# Editing a minibinder against a HicB family antitoxin

The target was a bacterial HicB family antitoxin from a type II toxin-antitoxin system.

Target sequence: MEEAMYQNNYTAIIKKDNDCWIGWIEEVPGVNCQEYSKEELLISLKITLEELLELNREDAIGFAGKNYQEELVCV

Starting minibinder: GELKKEEKFKLGKKLVKLINKYVQEKGITEIIIYWVEEKGEKYILILRLYKRKNGKEKEYEIDITNLSDEEVLKIVKEKIEEFFKEN

Structure prediction before any mutation:
């Protein structure tokens, strides 16, 4: 039985600008980060994205009310 | 040198997070990209906006070297609102 966590794969666009790294998530507006290193950038993007997705999920469930179901839509 | 690098990183990192919050709270679903570049002794905020529906795009280069965070945010909000209000 597969116990893999279902993850939405998101795509970061990253660029090096002089001695810093900038990036954003292609699929989700408002997730932009700027860090000293590529590693820090990817971590910051992940954290920022996770926080936003959790807020969106909480809002969606709240508006759905009672008797809802959640199903994955794989693309 | 190193001190100027630290100042640029702190300014850019902070401003990008503030703009993130605004974009998220406004529920903007269009492509909007922003970052801070150092060009010589100036700090330039790059703001790129794109409307998928009609293909309109705009890029602003805003000199923020001598602007406060509040002044920068005000300009950014105005440009975003103006761009997405237009048909």
């Amino acid at each position: 039985m597969e116990e893999a966590m279902y993850q939405n794969n998101y795509t970061a666009i990253i660029k090096k600008d002089n001695d810093c790294w900038i990036g954003w998530i292609e699929e989700v507006p408002g997730v932009n980060c700027q860090e000293y290193s590529k590693e820090e950038l990817l971590i910051s993007l992940k954290i920022t994205l996770e926080e936003l997705l959790e807020l969106n999920r909480e809002d969606a469930i709240g508006f759905a009310g009672k008797n809802y179901q959640e199903e994955l839509v794989c693309v | 040198g190193e001190l100027k690098k630290e100042e640029k990183f702190k300014l850019g990192k902070k401003l990008v997070k503030l703009i993130n919050k605004y974009v998220q709270e406004k529920g903007i679903t269009e492509i909007i990209i922003y970052w801070v570049e150092e060009k010589g002794e100036k700090y330039i905020l790059i703001l790129r906006l794109y409307k998928r529906k009609n293909g309109k795009e705009k890029e602003y280069e805003i000199d923020i070297t001598n602007l406060s965070d509040e002044e920068v945010l005000k300009i950014v909000k105005e440009k975003i609102e103006e761009f997405f209000k237009e048909n």

Every binding verdict, like every structure, came from computation rather than measurement.

## Variant 1

The first variant carried K13→V/V23→S/Q24→K, and its predicted verdict was a severely impaired binder. In the starting design's first helix, K13 formed a salt bridge with target E35, V23 rested on target P29 and G30, and Q24 hydrogen-bonded to the backbone of G30 and packed against target L52. The variant could not be docked reliably. Losing a charge pair, a nonpolar contact and a hydrogen bond could explain this, although their shares were inseparable.

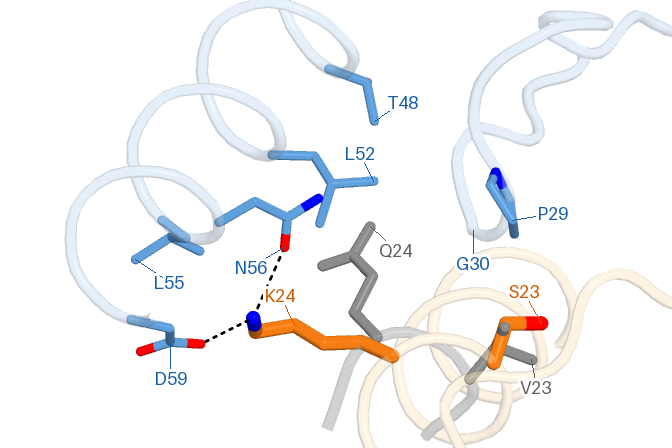
Binder edits V23→S/Q24→K near target P29, G30 and L52, with old side chains gray, new ones orange and target residues blue. Each close-up shows one of several predicted models, with close polar atoms joined by dashes; some don't hold up in repeat predictions, and the text doesn't count them.

## Variant 2

With E30→W/E38→Y in place, the target was predicted to be engaged about as well as by the starting design, which was retained. Binder position 30, in a loop, only grazed target P29 with either side chain. Position 38, on the first strand, traded a faint contact with target N18 for one with Q34. Neither aromatic ring appeared to find a surface to pack against.

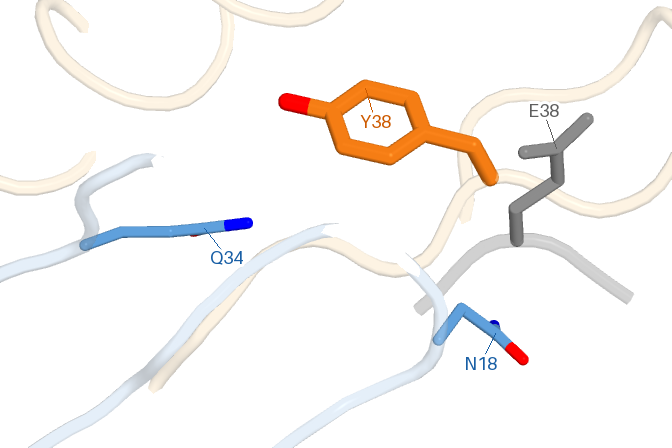
Binder edit E38→Y with target N18 and Q34.

## Variant 3

The binder carrying N20→M/E30→S greatly underperformed the starting design in predicted binding. Binder N20, on the first helix, had packed against target G30 and N32 and hydrogen-bonded to the backbone of N32. No dependable arrangement emerged for the variant. Methionine lacks the amide that made this bond and was the likelier culprit, since binder E30 lay at the margin, but the edits were not separated.

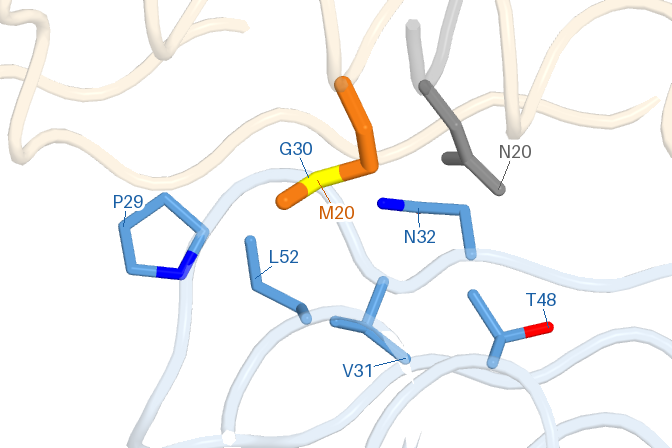
Binder edit N20→M, overlaid on the earlier design's pose, near target G30, V31 and N32.

## Variant 4

Predicted binding after K8→A/Y34→L deteriorated. Alanine removed the salt bridge between the binder's helical K8 and target D17. On the first strand, Y34 had made backbone and side-chain hydrogen bonds to target N32, whereas leucine kept only the packing.

Binder N20 and I32 gained hydrogen bonds to target N32, but binder K5, K13 and V23 lost their packing on target D19, E35 and P29, respectively. The helix seemed to have loosened, and either edit could have been responsible.

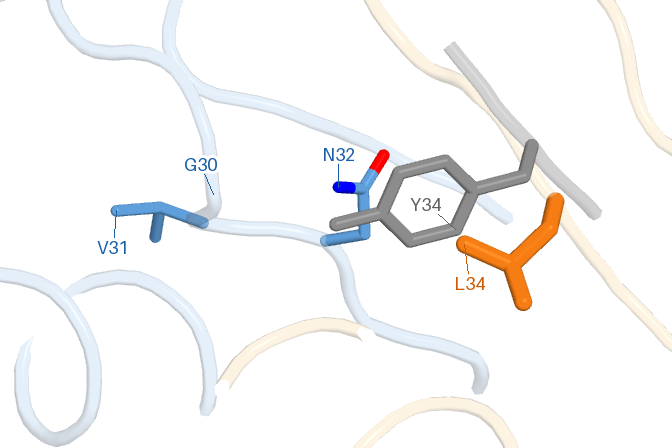
Binder edit Y34→L beside target G30, V31 and N32.

## Variant 5

Introduced into the binder, E6→Q gave a predicted affinity that was essentially conserved, and the edit was not kept. The glutamate, early in the first helix, had only brushed target Y36, and glutamine made no lasting contact. The charge here apparently mattered little.

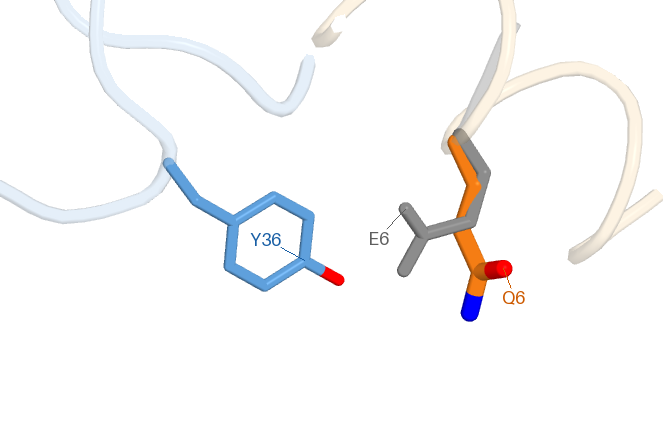
Binder edit E6→Q with target Y36.

## Variant 6

The predicted affinity class for I28→P was compromised. Binder I28 lay in the loop between the first helix and first strand, with just a glancing contact to target P29, yet the variant had no well-defined bound position. So small a contact did not explain the result. Proline restricts the backbone and may have disturbed how helix and strand were presented together.

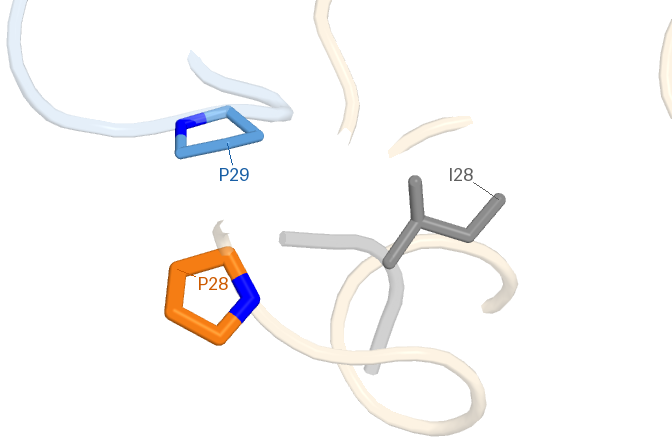
Binder edit I28→P, overlaid on the earlier design's pose, near target P29.

## Variant 7

For I32→V/Y34→F, the computed verdict was a much poorer binder. Both edits trimmed the binder's first strand opposite target N32. I32, which hardly reached that residue, lost a methyl group, and Y34 lost the hydroxyl that allowed its side chain to hydrogen-bond. The complex could not be modelled with confidence, leaving it unclear why such conservative edits cost so much together.

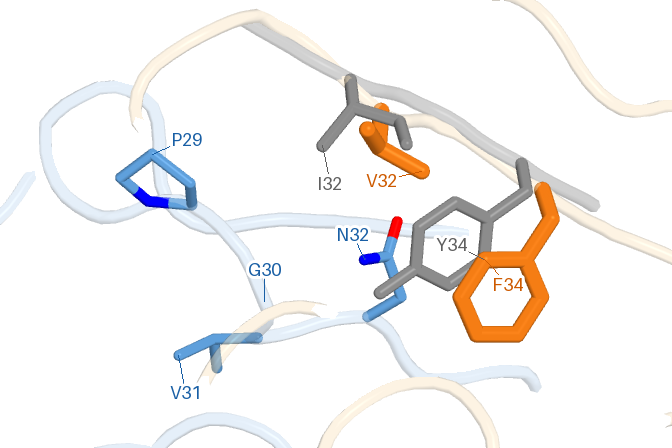
Binder edits I32→V/Y34→F near target P29, G30, V31 and N32.

## Variant 8

With F9→L in place, the target was predicted to be engaged better than by the starting design. On the binder's first helix, phenylalanine had packed against target C20 and Y36, while leucine lay against E35 and Y36. This patch seemed to accept an aliphatic side chain as well as a ring, although the exchange of contacts did not clearly explain the gain. This variant became the best design so far.

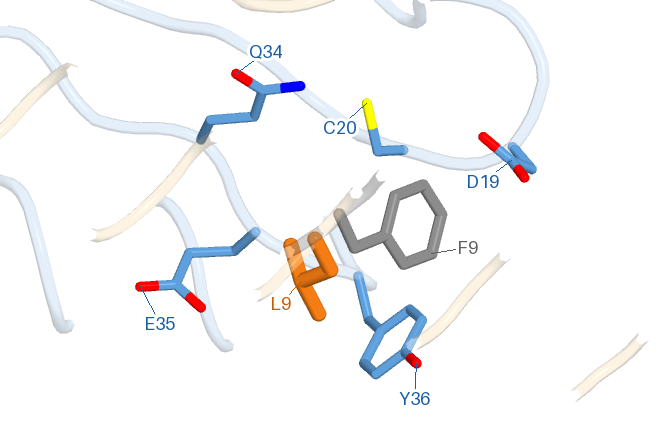
Binder edit F9→L among target C20, E35 and Y36.

## Variant 9

The binder carrying L9→F/E37→K outperformed the best design so far in predicted binding and replaced it. The restored phenylalanine covered target C20, E35 and Y36. On the binder's first strand, E37 had sat close to the similarly charged target D17, and lysine turned that repulsion into a salt bridge. Binder K13 shifted its packing from target E35 to Q34, and binder K5 stopped packing on target D19.

Because position 9 had reverted, this variant differed from the starting design only by E37→K. The charge reversal therefore accounted for its advantage over the start.

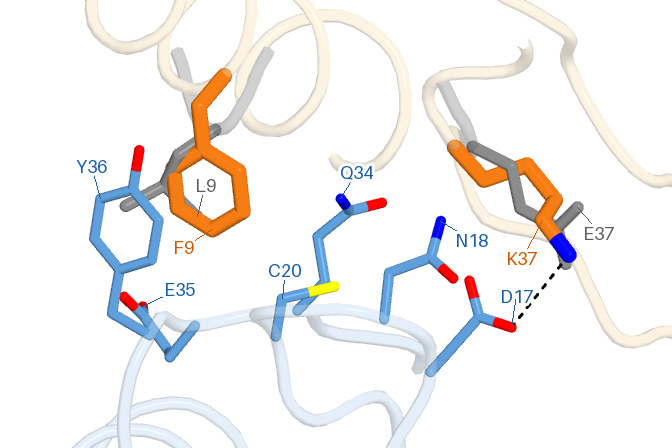
Binder edits L9→F/E37→K with target D17, C20, E35 and Y36.

## Variant 10

Computed binding after V16→L/K37→I fell below that of the best design so far. The larger residue at binder position 16, in the first helix, moved its packing from target N32 to C33 and Q34, while binder K13 no longer packed on Q34. Isoleucine at 37 only skimmed target D17 and N18. The lost salt bridge was a plausible cause, though crowding by leucine could have contributed.

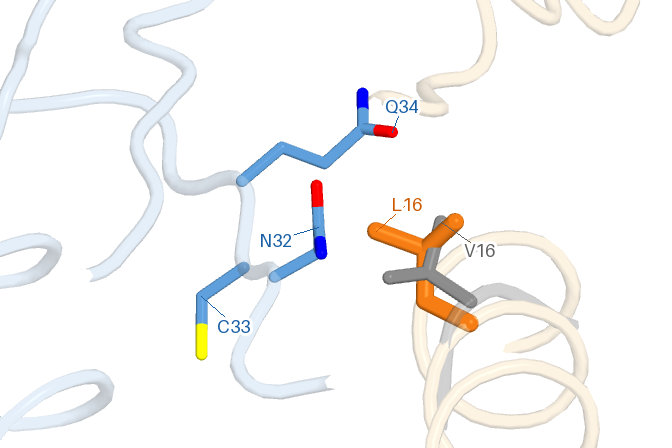
Binder edit V16→L against target N32, C33 and Q34.

## Variant 11

Introduced together, G12→A/I32→S improved the predicted affinity, and both edits were carried forward. Binder position 12 stayed in faint contact with target Q34, but alanine generally stabilizes a helix better than glycine. On the strand, S32 made a backbone hydrogen bond to target N32, which isoleucine had scarcely reached. A steadier helix, closer strand pairing or both may have helped.

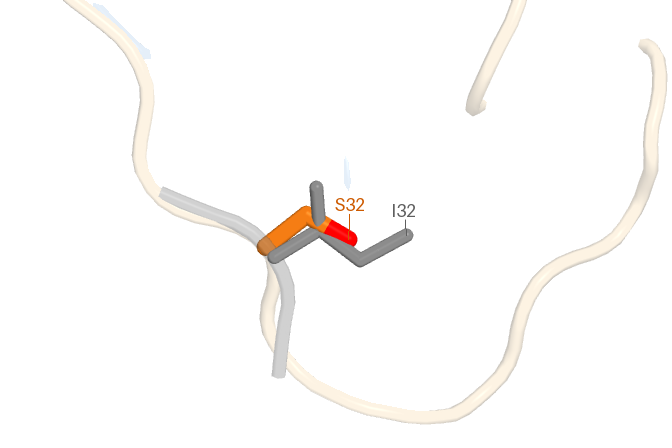
Binder edit I32→S, with no target residue close enough to be drawn.

## Variant 12

The predicted affinity class for I33→N/Y34→F was heavily compromised relative to the best design so far. Binder position 33 still packed on target W24, but now offered a polar amide to a largely nonpolar ring. F34 kept the backbone bond and packing with target N32 while losing the side-chain bond. Binder N20 gained a hydrogen bond to N32, but binder W35 lost both its hydrogen bond and its packing with target D17. Either edit might have unsettled the strand.

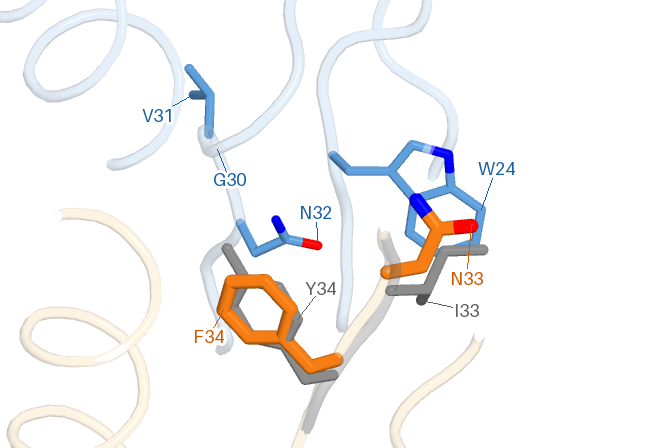
Binder edits I33→N/Y34→F with target W24 and N32.

## Variant 13

For E30→D/E38→D/R48→Q, the predicted verdict was an improved binder, and it became the best design so far. In the binder's loop, D30 grazed target P29 just as glutamate had. D38 gave up a backbone hydrogen bond to target N18, and binder position 48, on the second strand, had no steady hold on the target before or after. These contacts did not explain the gain, and no single edit could be credited.

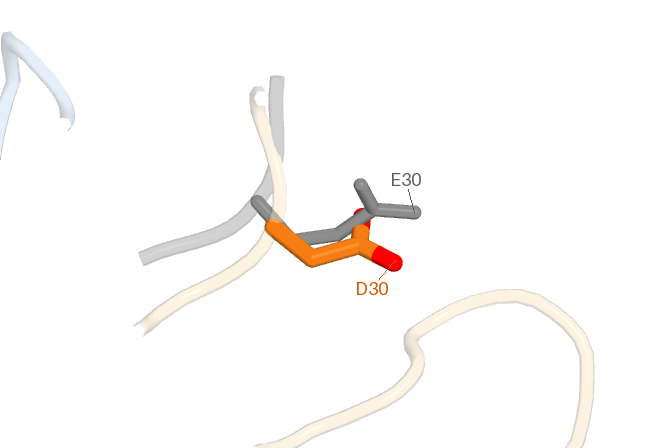
Binder edit E30→D, with no target residue close enough to be drawn.

## Variant 14

With I33→V/Y34→F in place, the target was predicted to be engaged about as well as by the best design so far, which was retained. Binder V33 preserved the nonpolar packing on target W24. F34 again kept its backbone bond and packing with target N32 but lost the side-chain bond, while binder N20 gained a hydrogen bond to N32.

The tyrosine hydroxyl thus appeared dispensable in this setting. That pointed to I33→N as the main liability in variant 12, although the two variants had slightly different parents.

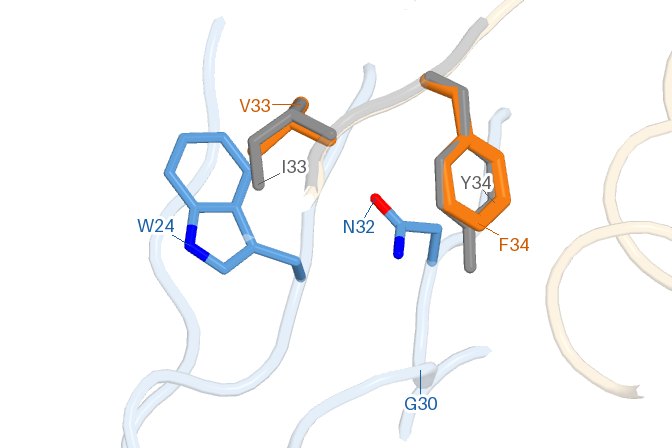
Binder edits I33→V/Y34→F with target W24, G30 and N32.

## Variant 15

The binder carrying A12→G/K37→E/D38→E fell far short of the best design so far in predicted binding. Binder E37 put a negative charge back beside target D17 in place of the salt bridge. G12 and E38 made only marginal contacts, with target Q34 and N18, respectively. New packing by binder K13 on target E35 and binder V16 on target C33 did not compensate. Renewed repulsion fitted the earlier results at position 37, though glycine may also have weakened the helix.

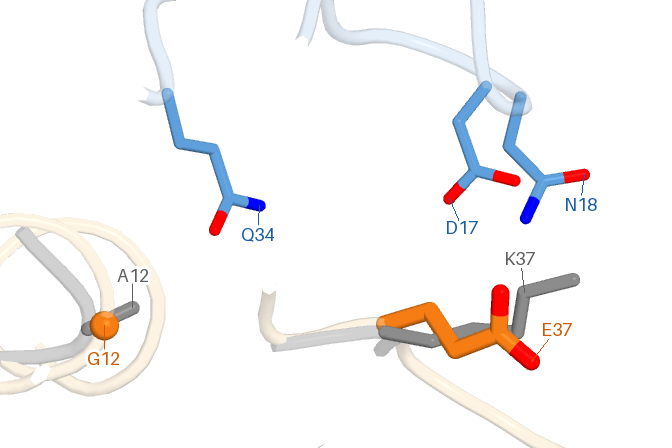
Binder edits A12→G/K37→E with target D17, N18 and Q34.

## Variant 16

Predicted binding after K5→A/Y34→E deteriorated sharply against the best design so far, and no credible docked structure was obtained. Binder K5 had made only light contact with target D19 and Y36, whereas Y34 had packed on and hydrogen-bonded to target N32. Replacing that ring with a carboxylate was probably the larger insult, although both edits also made the binder more negative toward an acidic target.

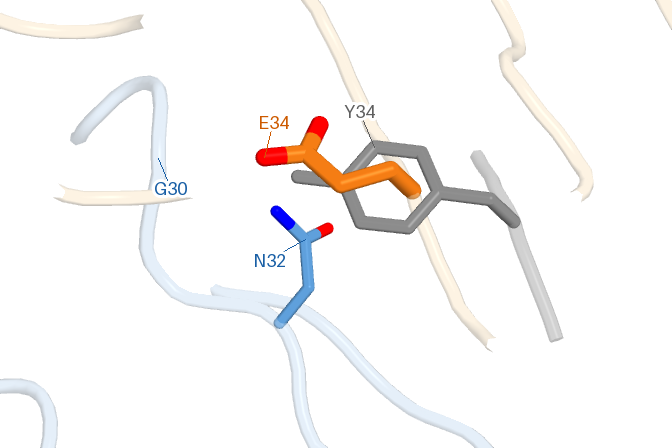
Binder edit Y34→E near target G30 and N32.

## The best design and what the target favored

Variant 13 was the best design overall. It carried G12→A/E30→D/I32→S/E37→K/E38→D/R48→Q, had a confidently modelled interface, and was predicted to bind far better than the starting design.

Final sequence: GELKKEEKFKLAKKLVKLINKYVQEKGITDISIYWVKDKGEKYILILQLYKRKNGKEKEYEIDITNLSDEEVLKIVKEKIEEFFKEN

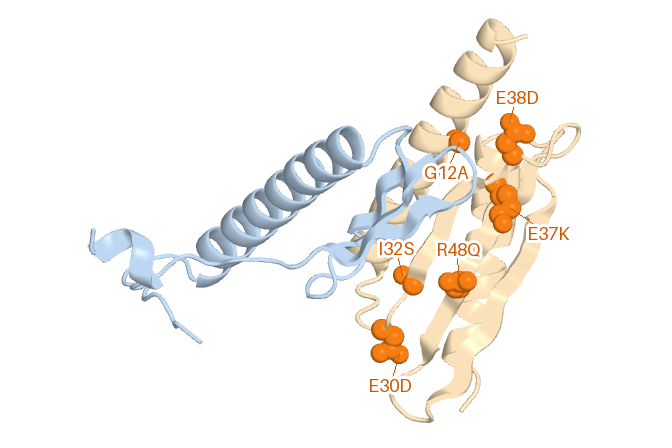
The whole final complex, with the target pale blue, the binder pale orange and side chains that differ from the start as orange spheres.

The predictions favored a binder strand paired with the target's own, through backbone hydrogen bonds from binder S32 and Y34 to target N32 and from binder V36 to target Q34. Along this strand, they favored isoleucine or valine at 33 against target W24, an aromatic ring at 34 and, most clearly, lysine at 37 opposite target D17. Binder W35, never edited, packed on target I22 and hydrogen-bonded to D17.

On the binder helix, the favored designs had phenylalanine or leucine at 9 against target Y36, lysine at 13 for target E35, and compact nonpolar residues at 12, 16 and 23. Amides at 20 and 24 reached the backbone of target N32 and G30. Apart from position 9, the evidence for these helix positions came from combined edits and was less certain.

The predictions argued against an acid facing target D17, proline at binder position 28 and, more tentatively, a polar residue at 33 or loss of the ring at 34. Adding bulk at the marginal binder positions 30 and 38 brought no predicted benefit.